# Helical minibinder recognition of a fungal cupin protein

The target is a cupin type-1 domain-containing protein from the Leotiomyceta fungi; the sequence shown may be a single domain of it. The site spans strands, a threonine-rich loop and helices that present hydrophobic side chains among charged ones.

Target sequence: MPAERRWDQREYRIVESASHNNNARTVIIETTTPGTSVPPHYHSRFSETFELINGSVSVHTGPADTSELAFKSTLTPLEPGKPITVPLGWYHQFVVENETSTFKCTLEPGDIGFENMLKVLDGLKRDGELDKLEEDDVFLAVLMDLTDAHPLWKAGEILSNVRKERSEAIEQMKEDLLQKYDTPEALARLMAD

The binder has 63 residues and meets the site with two helices.

Starting sequence: RELTGAEKAAIYKAMAEEDAKKYVAKWRERQGNDDSEEALENARVLEEFLATLLLHILELVLN

Predicted complex (target, then binder):
């Protein structure tokens, strides 16, 4: 029997869903271990605000024409009570520093696609199917597509070619995963305290 | 005993790095296993990207 998740022990929770607030925002709280980050990327559908709850998290940001070299100099620590907002289209990356950290991420406008990525991951884990997909290039492209995550620079070029080569498979898997895991019950589980 | 954040991070990082290597190996096979300097550089860039992404995905789904 799987252990019931709690927010202080859980990797993530949806605090507000776009489906409940007329698409105004999506609010996620996430807890992660030292050294965790995301690759540098941008979003075309929403802005993203990061707020520190506990621990030590920093954020890279830069306008859309920021070079890879310049981006390395942009790292800014989150301070308690002082959120950082990444405008639409800006390049960014969060970095969890030297301790387990909890932060809030607010998407504006809200983004059903991003919420769907979380539902898909939760469902695949609960069904014991995630291990089969973790190194699958179609699956990882589906996750980036759902979250509107656009990789930058050389990685962006390489992954753009993967997306072109695998486009039909990506759309099919996305449709299959959403049909199975985009459910009111999945959202309720992710929002449960 | 419950693992510390640092112990969990080390485990998740090792898992992410292994999965990134498997992905890149499959990707390289589709590219014809080209061993040119450019192809090897692309593989290194892709592997680093994937290890970072997969670490975060594993953090989201593992307790």
């Amino acid at each position: 029997m799987p252990a019931e998740r709690r927010w202080d022990q859980r990797e993530y929770r949806i605090v507000e869903s776009a489906s409940h607030n007329n698409n105004a925002r999506t609010v996620i709280i996430e807890t992660t271990t030292p050294g965790t980050s995301v690759p540098p990327h941008y979003h075309s559908r929403f802005s993203e605000t990061f707020e520190l709850i506990n621990g030590s998290v920093s954020v890279h940001t830069g306008p859309a024409d920021t070079s890879e070299l310049a981006f390395k100099s942009t790292l800014t620590p989150l301070e308690p009570g002082k959120p950082i907002t990444v405008p639409l289209g800006w390049y960014h990356q969060f970095v969890v520093e030297n301790e387990t950290s909890t932060f809030k991420c607010t998407l504006e406008p809200g983004d059903i696609g991003f919420e769907n990525m979380l539902k898909v991951l939760d469902g695949l884990k609960r069904d014991g199917e995630l291990d089969k997909l973790e190194e699958d290039d179609v699956f990882l492209a589906v996750l980036m597509d759902l979250t509107d995550a656009h990789p930058l620079w050389k990685a962006g070029e390489i992954l753009s070619n993967v997306r072109k080569e695998r486009s039909e498979a990506i759309e099919q898997m996305k449709e299959d995963l959403l049909q199975k895991y985009d459910t009111p019950e999945a959202l309720a589980r992710l929002m449960a305290d | 005993r419950e693992l510390t954040g640092a112990e969990k991070a080390a485990i998740y990082k090792a898992m992410a790095e292994e999965d990134a290597k498997k992905y890149v190996a499959k990707w390289r096979e589709r590219q014809g296993n080209d061993d040119s300097e450019e192809a090897l550089e692309n593989a290194r860039v892709l592997e680093e990207f994937l290890a970072t992404l997969l670490l975060h995905i594993l953090e989201l789904v593992l307790n």

Every structure and outcome here comes from prediction, and nothing has been measured. Each round mutates the baseline, the best design up to that point.

## Round 1: Y23F and T52G

With Y23F in binder helix 1 and T52G in helix 2, the design ranks far worse. F23 keeps the tyrosine's contacts with target E135, D136, D137 and L140. T52 rests against target S37, V38 and P39, whereas glycine only grazes that loop. The binder shifts, losing packing at target L140 and E30. Glycine, which removes surface and tends to destabilize helices, is the likelier cause, but the pair leaves this open.

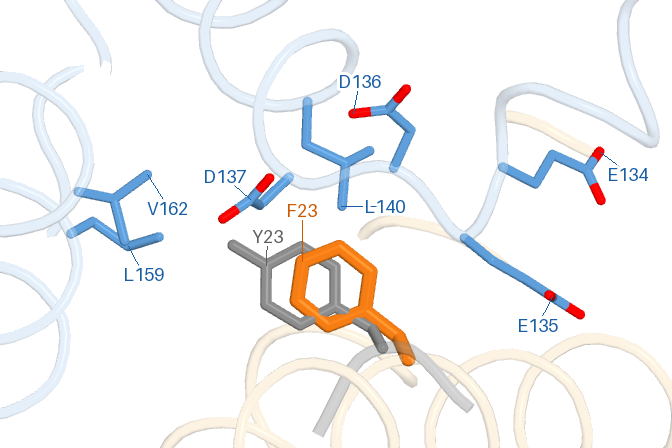
Y23F near target E135, D136, D137 and L140, with the old side chain gray, the new one orange and target residues blue. Each close-up shows one of several predicted models, with close polar atoms joined by dashes; the text counts only contacts that most of the models share.

## Round 2: N42E

The modelled interface deteriorates with N42E, early in helix 2. Glutamate preserves the contact with target I158 and adds packing and a salt bridge to target K154. These gains do not explain the result, although exposed ion pairs often barely repay the cost of shedding water.

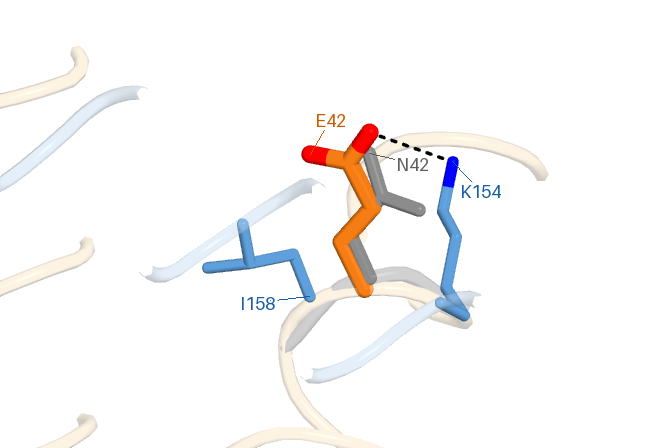
N42E beside target K154 and I158.

## Round 3: G5N and L60K

G5N in helix 1 and L60K in helix 2 together rank worse. Position 5 is marginal to the interface with either residue. L60 packs against target Y12 and E30; lysine keeps the former, reaches target L118 and forms a salt bridge with E30, while binder H56 loses its packing there. A charge may be costly in this partly hydrophobic spot, though G5N could also contribute.

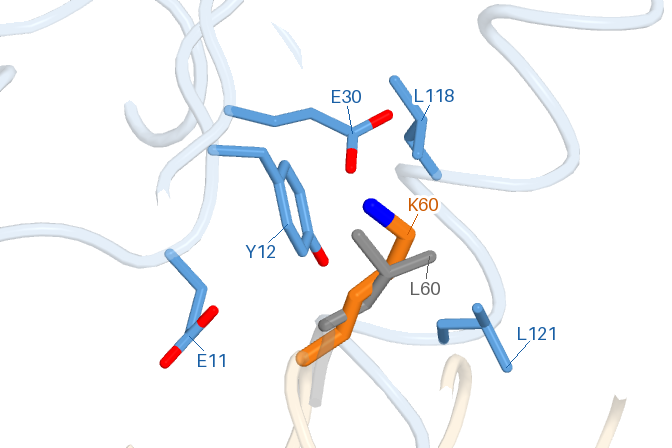
L60K among target Y12, E30, L118 and L121.

## Round 4: L58S

L58S, late in helix 2, ranks worse. Leucine only brushes target E134, and serine makes no lasting contact. The salt bridge from binder K26 to target E135 also disappears. The effect may be indirect, since serine supports a helix less well than leucine.

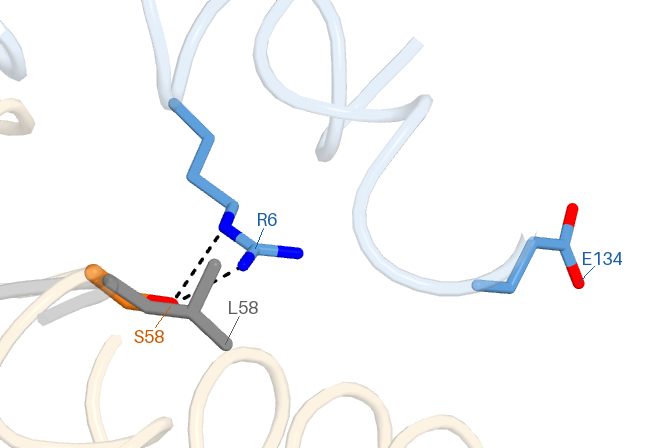
L58S with target R6 and E134.

## Round 5: L53A

Shortening a central side chain of helix 2 with L53A gives a worse ranking. Alanine still touches target P39, but the binder moves, and its K22, Y23 and L46 lose contact with target E135, D136 and L159, respectively. Leucine's bulk appears to help seat both helices.

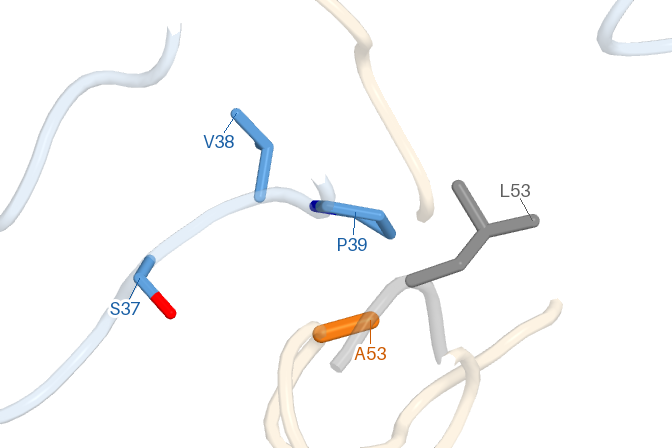
L53A facing target S37, V38 and P39.

## Round 6: Q31S and T52I

When Q31S in helix 1 accompanies T52I in helix 2, the modelled interface deteriorates sharply. Serine gives up a glancing contact with target E165. Isoleucine meets the same target loop as threonine, yet binder W27 and L46 part from target I158, and binder L54 from target L140. A new hydrogen bond from binder N42 to target K154 does not compensate. The loop may fit threonine's size and polarity closely, but neither mutation is isolated.

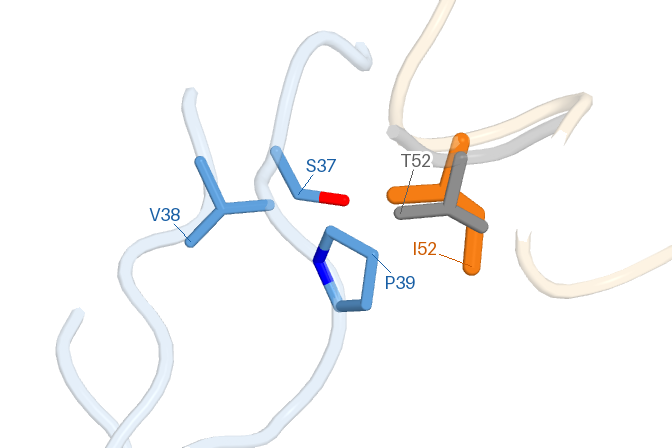
T52I against target S37, V38 and P39.

## Round 7: V45Y

The helix 2 variant V45Y ranks worse. Valine lies against target K154, A155 and I158. Tyrosine reaches out to hydrogen-bond with target E68 but loses I158, suggesting that compact hydrophobic packing is worth more here than an outlying polar contact. The starting design remains the baseline.

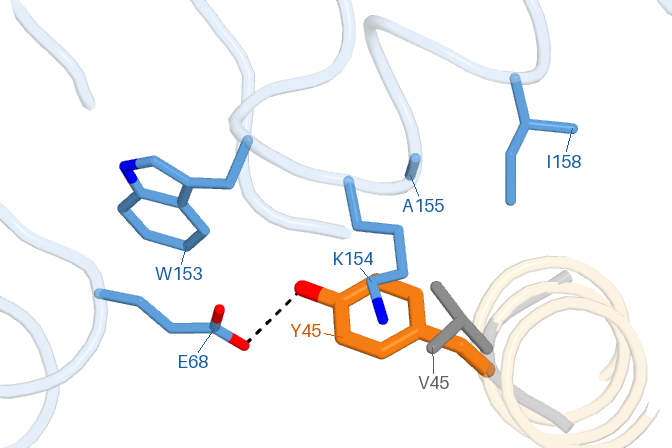
V45Y with target E68, K154, A155 and I158.

## Round 8: L50Y

The modelled interface improves with L50Y in helix 2. Leucine scarcely reaches target L140, while tyrosine packs against both L140 and L159. Binder L53 also gains target L140, and binder L60 gains target L121. The larger ring probably fills space over this hydrophobic surface. L50Y joins the baseline.

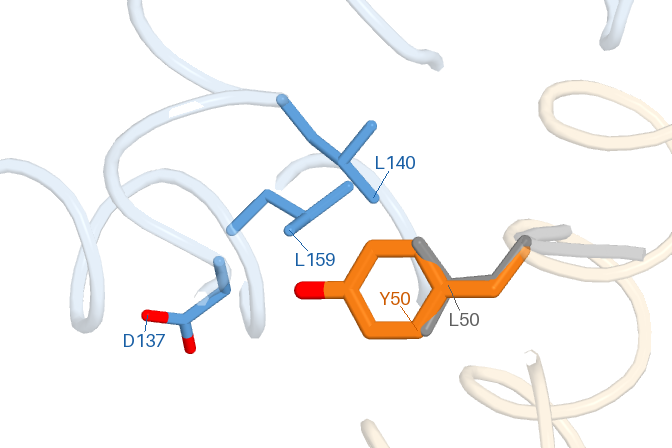
L50Y near target D137, L140 and L159.

## Round 9: D19I and E59N

Adding D19I in helix 1 and E59N in helix 2 yields a design that ranks better. D19 has no stable contact in the baseline, though it lies near the target's like-charged E134 and E135 in the starting model. Isoleucine removes that charge and packs against E134. N59 retains glutamate's hydrogen bonds to target T33 and T36, while losing packing on T36.

Elsewhere, binder Y12 meets target T33, and binder K26 and Q31 hydrogen-bond to the target's E135 backbone and E165, respectively. Binder K22 and L60 lose some packing. Less negative charge facing an acidic site is a plausible benefit, but the credit cannot be divided. Both mutations carry forward.

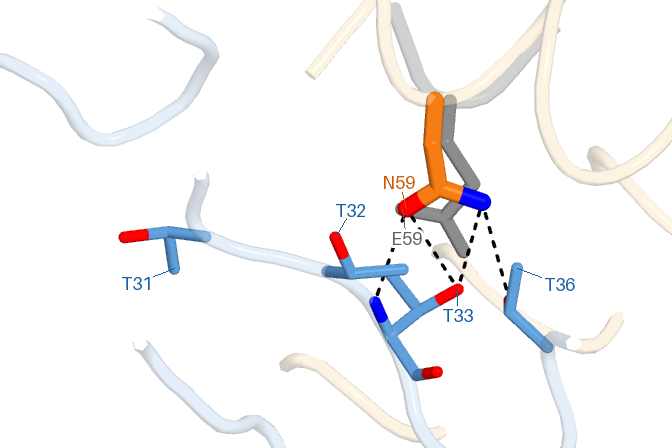
E59N beside target T31, T32, T33 and T36.

## Round 10: Y23N

Y23N in helix 1 leaves the ranking about level. The ring's broad packing across target L133, E134, D136, D137 and L140 disappears. Asparagine, however, keeps the hydrogen bond to the L133 backbone and adds one to that of D137, while binder K22 and L54 pick up target E134 and L133. These gains may offset the loss. The baseline keeps Y23.

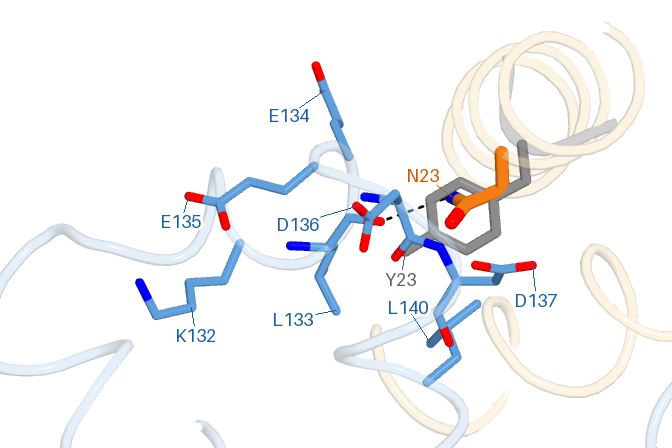
Y23N along target L133, E134, D136, D137 and L140.

## Round 11: E2W

E2W, in the binder's N-terminal loop, makes no appreciable difference to the ranking. Neither residue engages the target consistently, so the added aromatic surface presumably goes unused. The mutation is not retained.

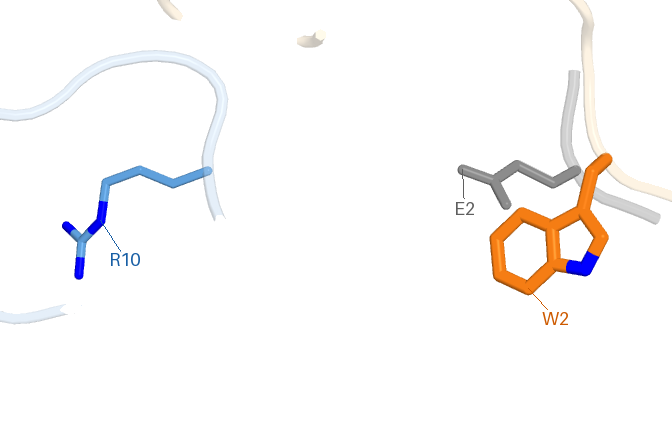
E2W with target R10.

## Round 12: Y50F

The modelled interface holds steady under Y50F in helix 2. Phenylalanine loses the hydrogen bond to target D137 but still packs against D137, L140 and L159. Because only the hydroxyl differs, the comparison points to the ring as the source of the gain in round 8. Y50 stays.

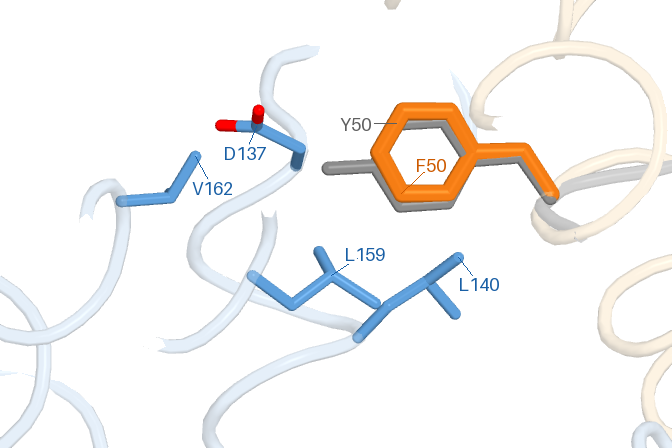
Y50F among target D137, L140, L159 and V162.

## Round 13: N42Y and L53I

N42Y and L53I, both in helix 2, rank worse as a pair. Y42 adds target K154 to the existing I158 contact. L53 by now touches target P39, L140 and M144, whereas isoleucine reaches only P39. Taken with L53A, this suggests that leucine's shape matters, although N42Y may share responsibility.

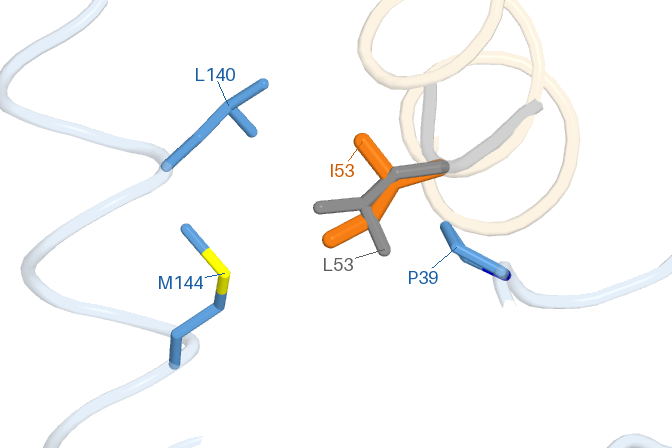
L53I with target P39, L140 and M144.

## Round 14: E41T

With E41T in helix 2, the design ranks about the same. Glutamate only skims target K154, and threonine has no persistent partner, so there seems to be little interaction to lose. The baseline is unchanged.

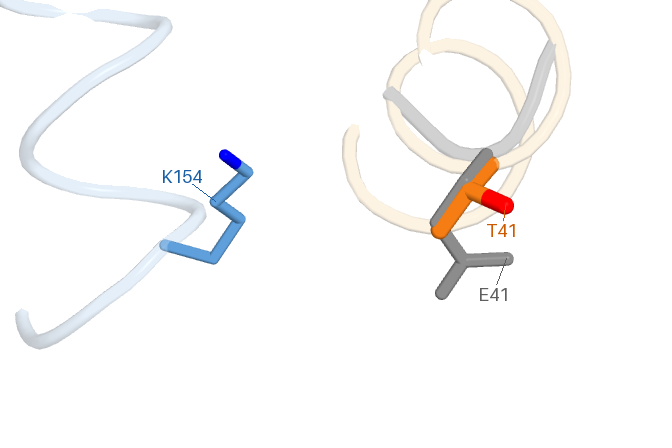
E41T near target K154.

## Round 15: N42L

N42L in helix 2 ranks on a par with the baseline. Like glutamate and tyrosine, leucine keeps target I158 and adds K154. None of these variants ranks better, which suggests that reaching K154 from here is worth little. N42 is kept.

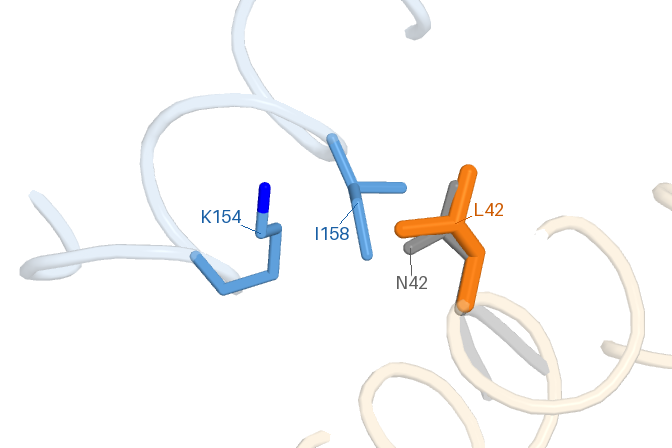
N42L against target K154 and I158.

## The design with D19I, L50Y and E59N

The best design overall is the baseline from round 9. It ranks far better than the start, and its interface is predicted with confidence.

Final sequence: RELTGAEKAAIYKAMAEEIAKKYVAKWRERQGNDDSEEALENARVLEEFYATLLLHILNLVLN

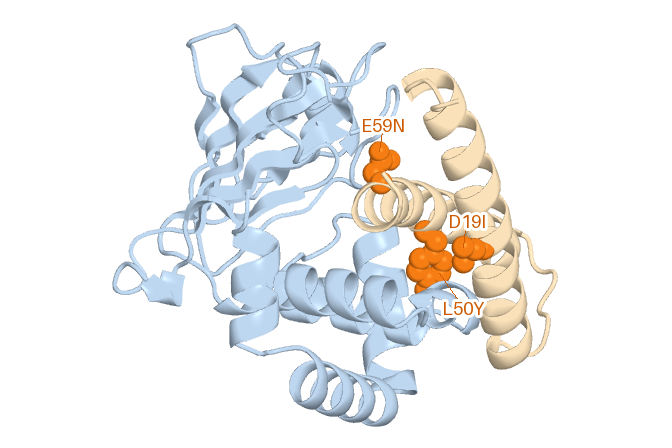
The final complex, with the target pale blue, the binder pale orange and the D19I, L50Y and E59N side chains as orange spheres.

## What this target wants from a binder

The predictions favor a largely hydrophobic face on helix 2. Compact V45 and L46 cover target I158, an aromatic ring at binder position 50 spans target L140 and L159, and leucine at 53 reaches target P39, L140 and M144. Threonine appears to suit position 52, although it is only varied in paired mutations. Binder F49, H56, I57 and V61 are well engaged but untested; H56 supplies a hydrogen bond to target E30.

Around this core, the models favor leucine at binder position 60, and isoleucine at 19 together with a neutral hydrogen-bonding asparagine at 59, again on paired evidence. Position 23 accepts tyrosine or asparagine, both of which bond to the target backbone. Positions 2 and 41 tolerate the changes tried, and 42 accepts leucine.

The predictions argue against glutamate at binder position 42, tyrosine at 45, alanine at 53 and serine at 58, and less directly against glycine or isoleucine at 52, isoleucine at 53 and lysine at 60. On this surface, they favor preserving hydrophobic packing over exchanging it for a new salt bridge or hydrogen bond.